# Reading a nanobody's interface with a bacterial YoaB-like protein

The starting design is a nanobody that lays its three binding loops, CDR1 to CDR3, across helices and neighboring loops of a bacterial YoaB-like protein.

Target sequence: MPDFFLFDKGPRPVAPFSHAVESDGWVILTGQMPTDPAAPDAPLPEGITAQTEQVLANLALILGELGLGLDHIVQCRAYLTEFERDYEAFNQAYLAHFEPARLPARTTVGVTALAVGALVEIDCVARRPDL

Starting binder sequence: QVQLVETGGGLVQPGGSLRLSCTASGYTGNALFWNWVRQAPGKGLEWLSGIFRVSGRTYYVDSVKGRFTISRDNAKNTLYLQMNSLQPDDTAVYFCARGVGPRTEEYFQYWGQGTQVTVSS

Modelled complex:
């Protein structure tokens, strides 16, 4: 049976979802916005670099509740509202958070809009190490 | 292996200043956030300030705003804390720590050994 997680310490949900769902060591995480979990009503960080960092921090927070981290991510999907403008700076900010030899599989696309006026959203799949 | 090493502690008079440094070595890709935390004698850990590594956004606990300034130099892989207007109740061991986000010290994955700051006449 899959396990469905919603963590009190995790980023505040803005819609009906679980923070993560785990089955057979595969962890599927909900897409994260660049909201500050400690001040969820504060304005978003300005610019794609700060927003990307906040999104990855929010994913890491959820993974940490499961005893995991960004280094357990095997797949990401990234959604940008300003694809042509932000793609290069997004990639630089994103790359800074992963080992170059162990980059997750990734799809990145441009979209019309994201919730809360975000420039970026990322969802991911993580793999729990076998014992 | 990640190592964090603090330097810059010492004895200073009330009203004085110190600059702490923390140099990191090793890969820290899971740790997006640099933090300063202190522990006064007989007290628990107190988070003071944090900075996102890439963006440079900063956060402070209210008690140190205006007196302490956090910064980092990514080329040197070094975190700084400039402490001004120090008072005796700032006496503590100061730690740098890295983790996933601000004000979440139970999730700090890497800690330094600490450096002693003593403020007295």
């Amino acid at each position: 049976m899959p396990d469905f997680f919603l963590f009190d310490k995790g980023p505040r949900p803005v819609a009906p979802f679980s923070h993560a769902v785990e089955s057979d060591g595969w962890v599927i995480l909900t897409g994260q916005m660049p909201t500050d979990p400690a001040a969820p009503d504060a304005p978003l960080p300005e610019g794609i670099t700060a927003q990307t960092e906040q999104v990855l921090a929010n994913l890491a927070l959820i993974l940490g509740e499961l005893g995991l981290g960004l280094d357990h991510i095997v797949q990401c999907r990234a959604y940008l509202t300003e694809f042509e403008r932000d793609y290069e700076a997004f990639n630089q900010a994103y790359l800074a958070h992963f080992e170059p030899a162990r980059l997750p599989a990734r799809t990145t696309v441009g979209v019309t809009a994201l919730a809360v006026g975000a420039l970026v959203e990322i969802d991911c799949v993580a793999r729990r190490p076998d014992l | 292996q990640v190592q964090l090493v603090e330097t810059g502690g010492g004895l200073v008079q009330p009203g004085g200043s110190l600059r702490l440094s923390c140099t990191a070595s090793g890969y820290t890709g899971n740790a997006l956030f640099w933090n300063w935390v202190r522990q006064a004698p007989g007290k628990g850990l107190e988070w003071l300030s944090g900075i996102f590594r890439v963006s440079g956004r900063t956060y402070y606990v209210d008690s140190v705003k205006g007196r302490f300034t956090i910064s980092r130099d990514n080329a040197k892989n070094t975190l700084y804390l400039q402490m001004n207007s120090l008072q005796p109740d700032d006496t503590a061991v100061y730690f740098c720590a890295r983790g996933v986000g601000p004000r979440t010290e139970e999730y700090f994955q890497y800690w330094g050994q600490g450096t002693q700051v003593t403020v007295s006449s």

All structures and binding effects described here are inferred by computation, not observed in experiments. Residues are numbered sequentially along each chain, without an antibody scheme.

In CDR1, Leu32 rests on target Leu56, Ala57, Leu70 and His97. In CDR2, Phe52, Val54 and Ser55 gather around target Glu53, which lies in a helix. In CDR3, Val100 and Tyr107 cover target Leu61, while Arg103 and Glu106 form salt bridges with target Asp36 and Lys9, respectively. Each trial makes substitutions in the best binder so far, called the baseline, and is compared with it.

1. What happens when Phe52 goes to Ala, Ser55 to Gln and Val100 to Trp? The combination is computed to be strongly unfavorable, and no reliable pose emerges. It removes a ring from target Glu53 and Ala57, lengthens a side chain hydrogen-bonded to that glutamate, and adds bulk beside target Leu61. Any of these could be responsible.

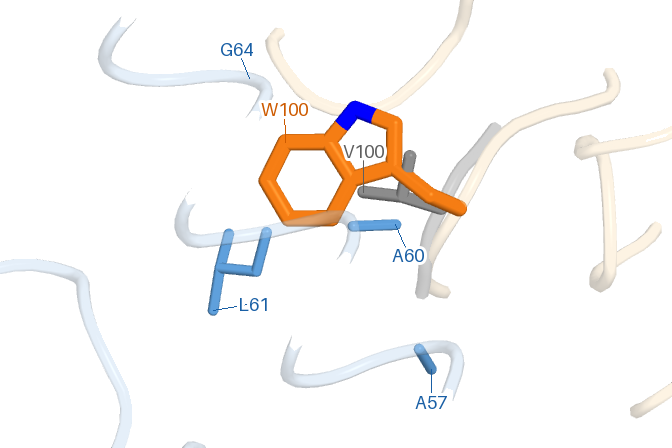
Val100 to Trp, laid onto the earlier pose, with the old side chain gray, the new one orange, and target Ala57, Ala60, Leu61 and Gly64 blue. Here and below, any dashes link polar atoms that lie close in one sampled model; the text follows the consensus of the predictions, so the two can differ.

2. How does the design respond to Asn30 to Gly with Arg53 to Pro? This pair is computed to be strongly favorable and becomes the baseline. The old residues hydrogen-bond to the backbone of target Leu70 and Ala96, whereas their replacements only graze target His97 and Glu53. Lost contacts do not explain a gain. Glycine's flexibility or proline's rigidity may suit the loop shapes.

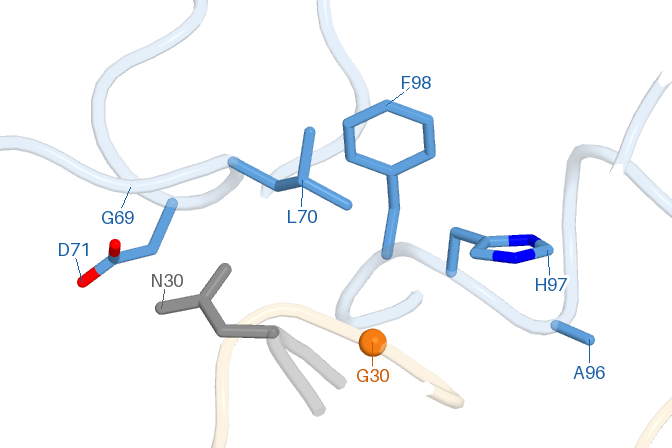
Asn30 to Gly near target Leu70, Asp71, Ala96 and His97.

3. What about Arg57 to Tyr together with Val100 to Pro? The result is computed to be unfavorable. Tyr57 still lies against target Pro45 and Ala50, but lacks arginine's salt bridge to target Glu53 and hydrogen bond to Gln54. In CDR3, Pro100 keeps target Ala60 and loses Leu61. Either loss could matter.

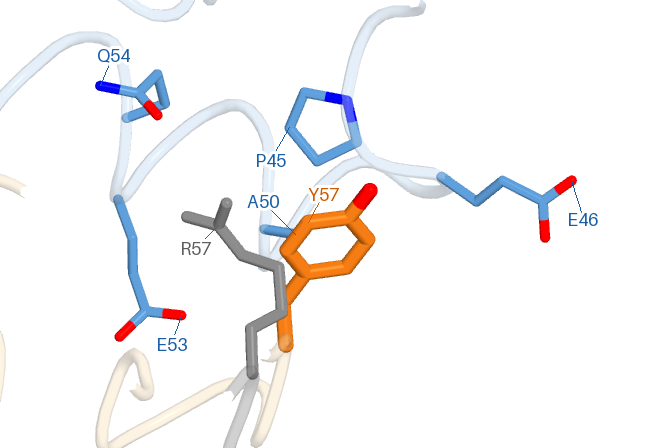
Arg57 to Tyr beside target Pro45, Ala50, Glu53 and Gln54.

4. What follows from Tyr27 to Trp, Phe52 to Ile and Arg57 to Ser? Together they are computed to be strongly unfavorable. The binder adopts a different pose, in which position 27 leaves target Asp71 and Glu99. Ile52 and Ser57 both reach target Pro37, and neither retains its predecessor's contact with target Glu53. This suggests that the old side chains help to position the binder.

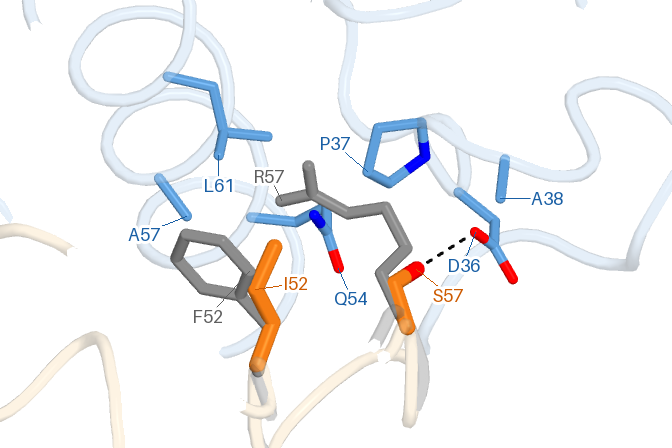
Arg57 to Ser and Phe52 to Ile near target Asp36, Pro37 and Ala57, with the old binder laid onto the new pose.

5. What does Val100 to Pro do alone? On this baseline, it is computed to be unfavorable. Proline touches target Ala60 and Leu61 as valine does, but nearby binder Pro102 loses its contact with that leucine. A stiffer CDR3 may fit less well here, although contacts gained elsewhere leave the explanation uncertain.

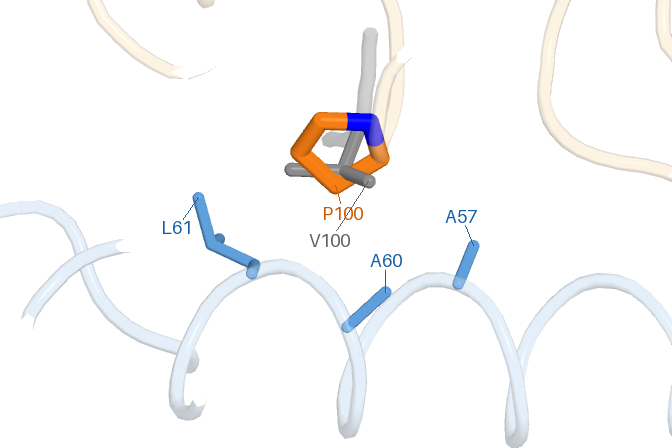
Val100 to Pro beside target Ala57, Ala60 and Leu61.

6. How does Phe52 to Leu fare? The substitution is computed to be unfavorable. Both side chains lie against target Glu53, but with leucine, binder Arg57 loses target Ala50 and binder Pro102 loses target Leu61. A broad, flat ring may seat the binder on this helix better than a smaller branched chain.

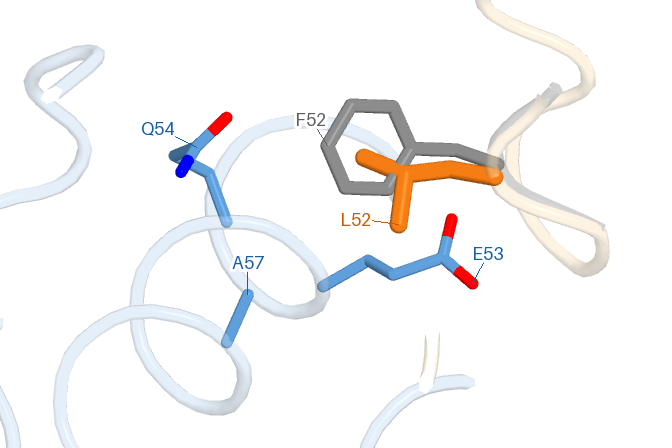
Phe52 to Leu beside target Glu53, Gln54 and Ala57.

7. What is the effect of Pro102 to Tyr with Arg103 to His? It is computed to be strongly unfavorable. Tyr102 hydrogen-bonds to target Asp36 but gives up proline's packing against target Ala38 and Leu61. His103, shorter than arginine and usually neutral, loses the salt bridge to target Asp36. The new hydrogen bond apparently cannot make up for these losses.

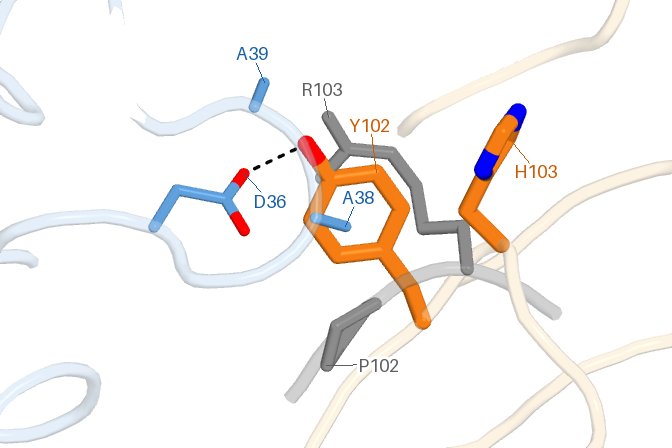
Pro102 to Tyr and Arg103 to His near target Asp36, Ala38 and Ala39, with the old binder laid onto the new pose.

8. Where do Leu32 to Met and Ser55 to Leu lead? This variant is computed to be strongly unfavorable and cannot be placed on the target with confidence. In the baseline, Leu32 has no persistent contact, while Ser55 hydrogen-bonds to target Glu53 through both backbone and side chain. Replacing its hydroxyl with hydrocarbon bulk is a plausible cause, though it is not tested alone.

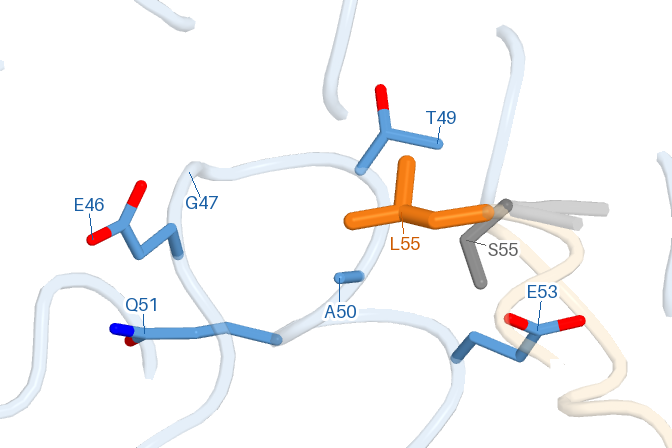
Ser55 to Leu, laid onto the earlier pose, near target Thr49, Ala50 and Glu53.

9. What comes of Phe33 to Thr, Arg57 to Tyr and Tyr107 to Leu? The set is computed to be favorable, and all three enter the baseline. The pose shifts, with Leu107 leaving target Lys9 to lie on Leu61 and Gly64, a helical patch that plausibly suits an aliphatic chain. Tyr57 keeps target Pro45 and Ala50 without arginine's polar bonds, and position 33 has no lasting contact before or after. Binder Ala31, Phe52 and Val54 gain packing against target Ala96, Gln54 and Thr49, respectively, so the benefit may come from the overall seating.

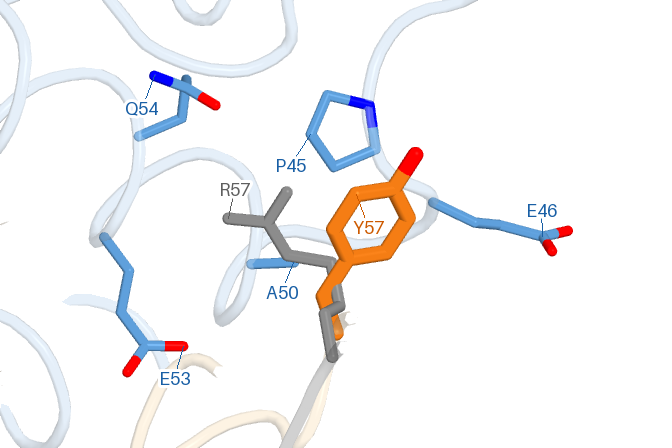
Arg57 to Tyr with target Pro45, Glu46, Ala50, Glu53 and Gln54.

10. What if Ala31 to Pro accompanies two reversals, Tyr57 to Arg and Leu107 to Tyr? That is computed to be unfavorable. Pro31, which has no amide hydrogen to donate, loses alanine's backbone hydrogen bond with target Ala96. Arg57 touches target Pro45 without recovering its salt bridge, and Tyr107 exchanges target Leu61 and Gly64 for Lys9. Binder Phe52 and Tyr59 also lose target Gln54, so the cost may be spread over several loops.

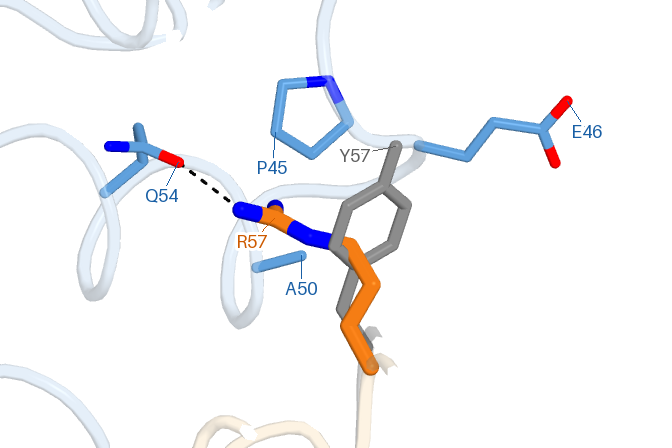
Tyr57 to Arg near target Pro45, Glu46, Ala50 and Gln54.

11. How do Ala31 to Pro, Pro53 to Ile and Tyr57 to Arg work together? They are computed to be strongly unfavorable. Arg57 does regain the salt bridge to target Glu53, which Ile53 only brushes, as proline does. However, position 31 leaves target Ala96, and binder Val54 and Ser55 leave target Thr49. One restored charge pair seems unable to offset the other changes.

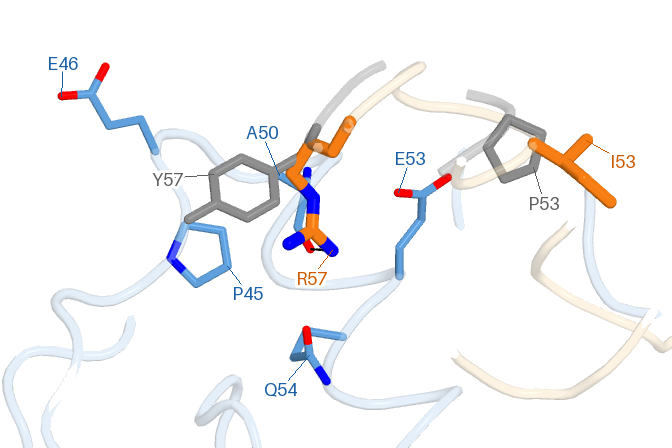
Tyr57 to Arg and Pro53 to Ile near target Pro45, Ala50 and Glu53.

12. What does Val100 to Pro do on the present baseline? Here it is computed to be favorable, and it is carried forward. Proline keeps valine's contact with target Ala60 and drops that with Leu70, while binder Glu106 comes close to the like-charged target Glu65. These contacts do not account for the gain. The contrast with trial 5 suggests that proline's backbone constraint suits CDR3 in the shifted pose.

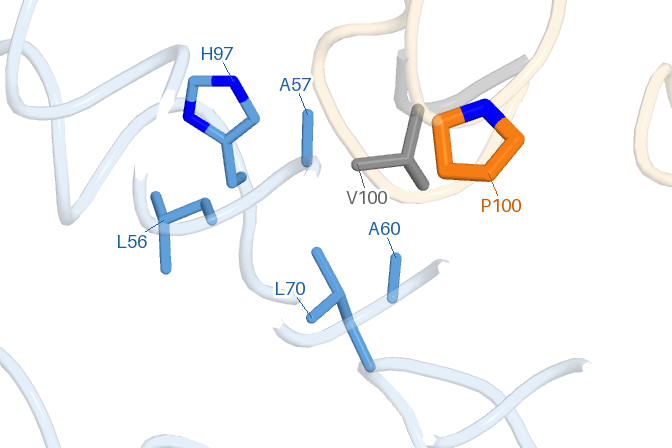
Val100 to Pro among target Leu56, Ala57, Ala60, Leu70 and His97.

13. What results from Tyr27 to Thr and Pro102 to Thr? The double substitution is computed to be unfavorable. Tyr27 both packs against and hydrogen-bonds to target Glu99, and Pro102 skims target Ala57, whereas neither threonine holds a steady contact. Shorter reach at position 27 is a likely cost, though a looser CDR3 could contribute.

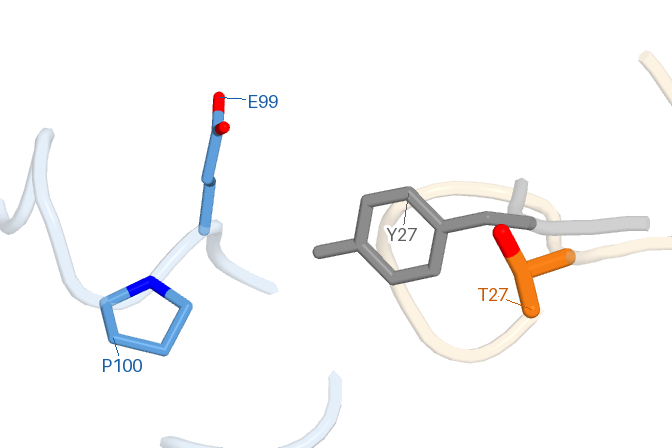
Tyr27 to Thr beside target Glu99 and Pro100.

14. How does the binder take Ser55 to Asp, Pro102 to Leu and Arg103 to Lys? The outcome is computed to be strongly unfavorable, with no dependable pose. Asp55 would put a negative charge where serine bonds to target Glu53, inviting repulsion. Lys103 keeps its charge but may not reproduce arginine's fit against target Asp36 and Ala38, and Leu102 removes a backbone constraint near target Ala57.

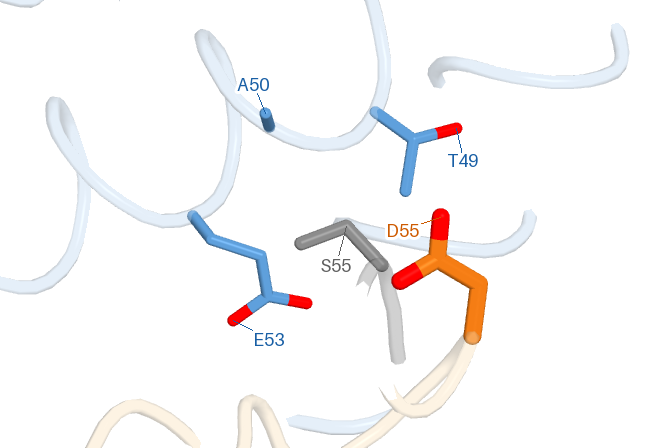
Ser55 to Asp beside target Thr49, Ala50 and Glu53.

15. What happens with Phe52 to Lys, Tyr57 to Met and Glu106 to Asn? These are computed to be strongly unfavorable, leaving the binder's placement uncertain. They remove one ring from target Glu53, Gln54 and Ala57, another from target Pro45 and Ala50, and the charge that pairs with target Lys9. Their individual effects cannot be separated.

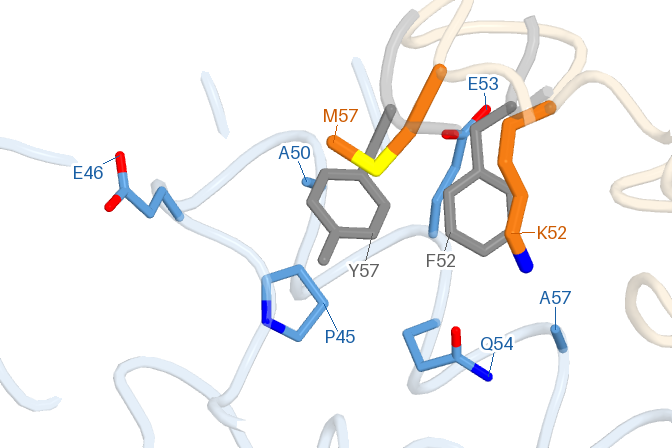
Phe52 to Lys and Tyr57 to Met near target Pro45, Ala50, Glu53, Gln54 and Ala57.

16. What difference does Ala31 to Tyr make? This single substitution is computed to be strongly unfavorable. Tyrosine keeps the packing against target Ala96 and His97 and even reaches Leu70, but the backbone-to-backbone hydrogen bond with target Ala96 disappears. A small side chain probably lets the two backbones approach closely enough to bond.

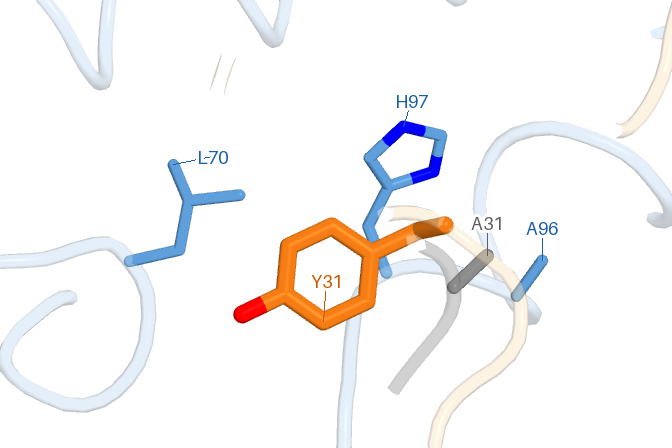
Ala31 to Tyr beside target Leu70, Ala96 and His97.

17. How do Ser55 to Lys, Gly56 to Tyr and Tyr57 to Leu compare with the baseline? The trio is computed to be strongly unfavorable and yields no convincing pose. Two small residues next to target Glu53 become large, the serine hydroxyl is lost, and the ring on target Pro45 and Ala50 is replaced. Crowding or distortion of the CDR2 turn is a reasonable inference.

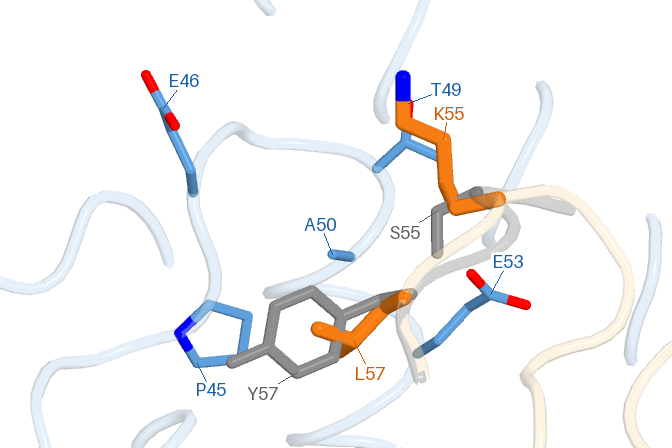
Ser55 to Lys and Tyr57 to Leu, laid onto the earlier pose, near target Pro45, Thr49, Ala50 and Glu53.

The best design of the series is the baseline from trial 12, carrying Asn30 to Gly, Phe33 to Thr, Arg53 to Pro, Arg57 to Tyr, Val100 to Pro and Tyr107 to Leu. Relative to the start, this set is computed to be strongly favorable, and the interface is predicted with confidence.

Final binder sequence: QVQLVETGGGLVQPGGSLRLSCTASGYTGGALTWNWVRQAPGKGLEWLSGIFPVSGYTYYVDSVKGRFTISRDNAKNTLYLQMNSLQPDDTAVYFCARGPGPRTEELFQYWGQGTQVTVSS

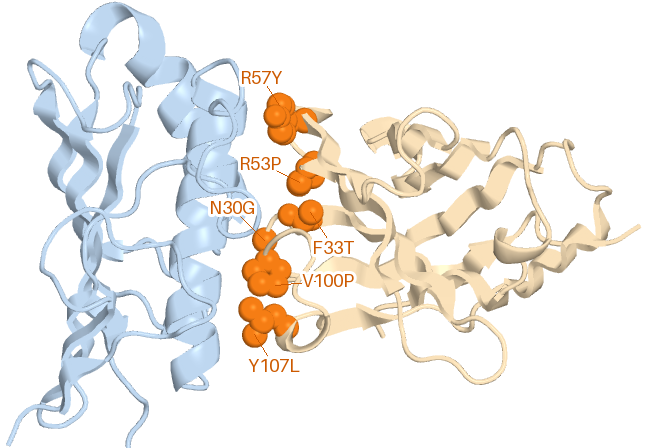
The whole final complex, with the target pale blue, the binder pale orange, and side chains that differ from the start as orange spheres.

What does this target want from a binder? The predictions favor a CDR2 fitted closely around target Glu53, with an aromatic ring at binder position 52, a backbone hydrogen bond from Val54 and a small hydrogen-bond donor at 55. In CDR1 they favor a small residue at 31, whose backbone can bond to target Ala96, and a tyrosine at 27 that reaches target Glu99. In CDR3 they favor keeping Arg103 against target Asp36 and Glu106 against target Lys9. Of these preferences, only Phe52 and Ala31 are supported by single substitutions.

Other preferences depend on context. Binder Gly30 and Pro53 are favored as a pair. Tyr57 on target Pro45 and Ala50, and Leu107 on target Leu61 and Gly64, are favored together with binder Thr33, and proline at 100 helps only once those three are present. The predictions argue against tyrosine's bulk at binder position 31 and loss of the ring at 52 and, less directly, against proline at 31, large or acidic residues at 55, and replacement of the arginine at 103.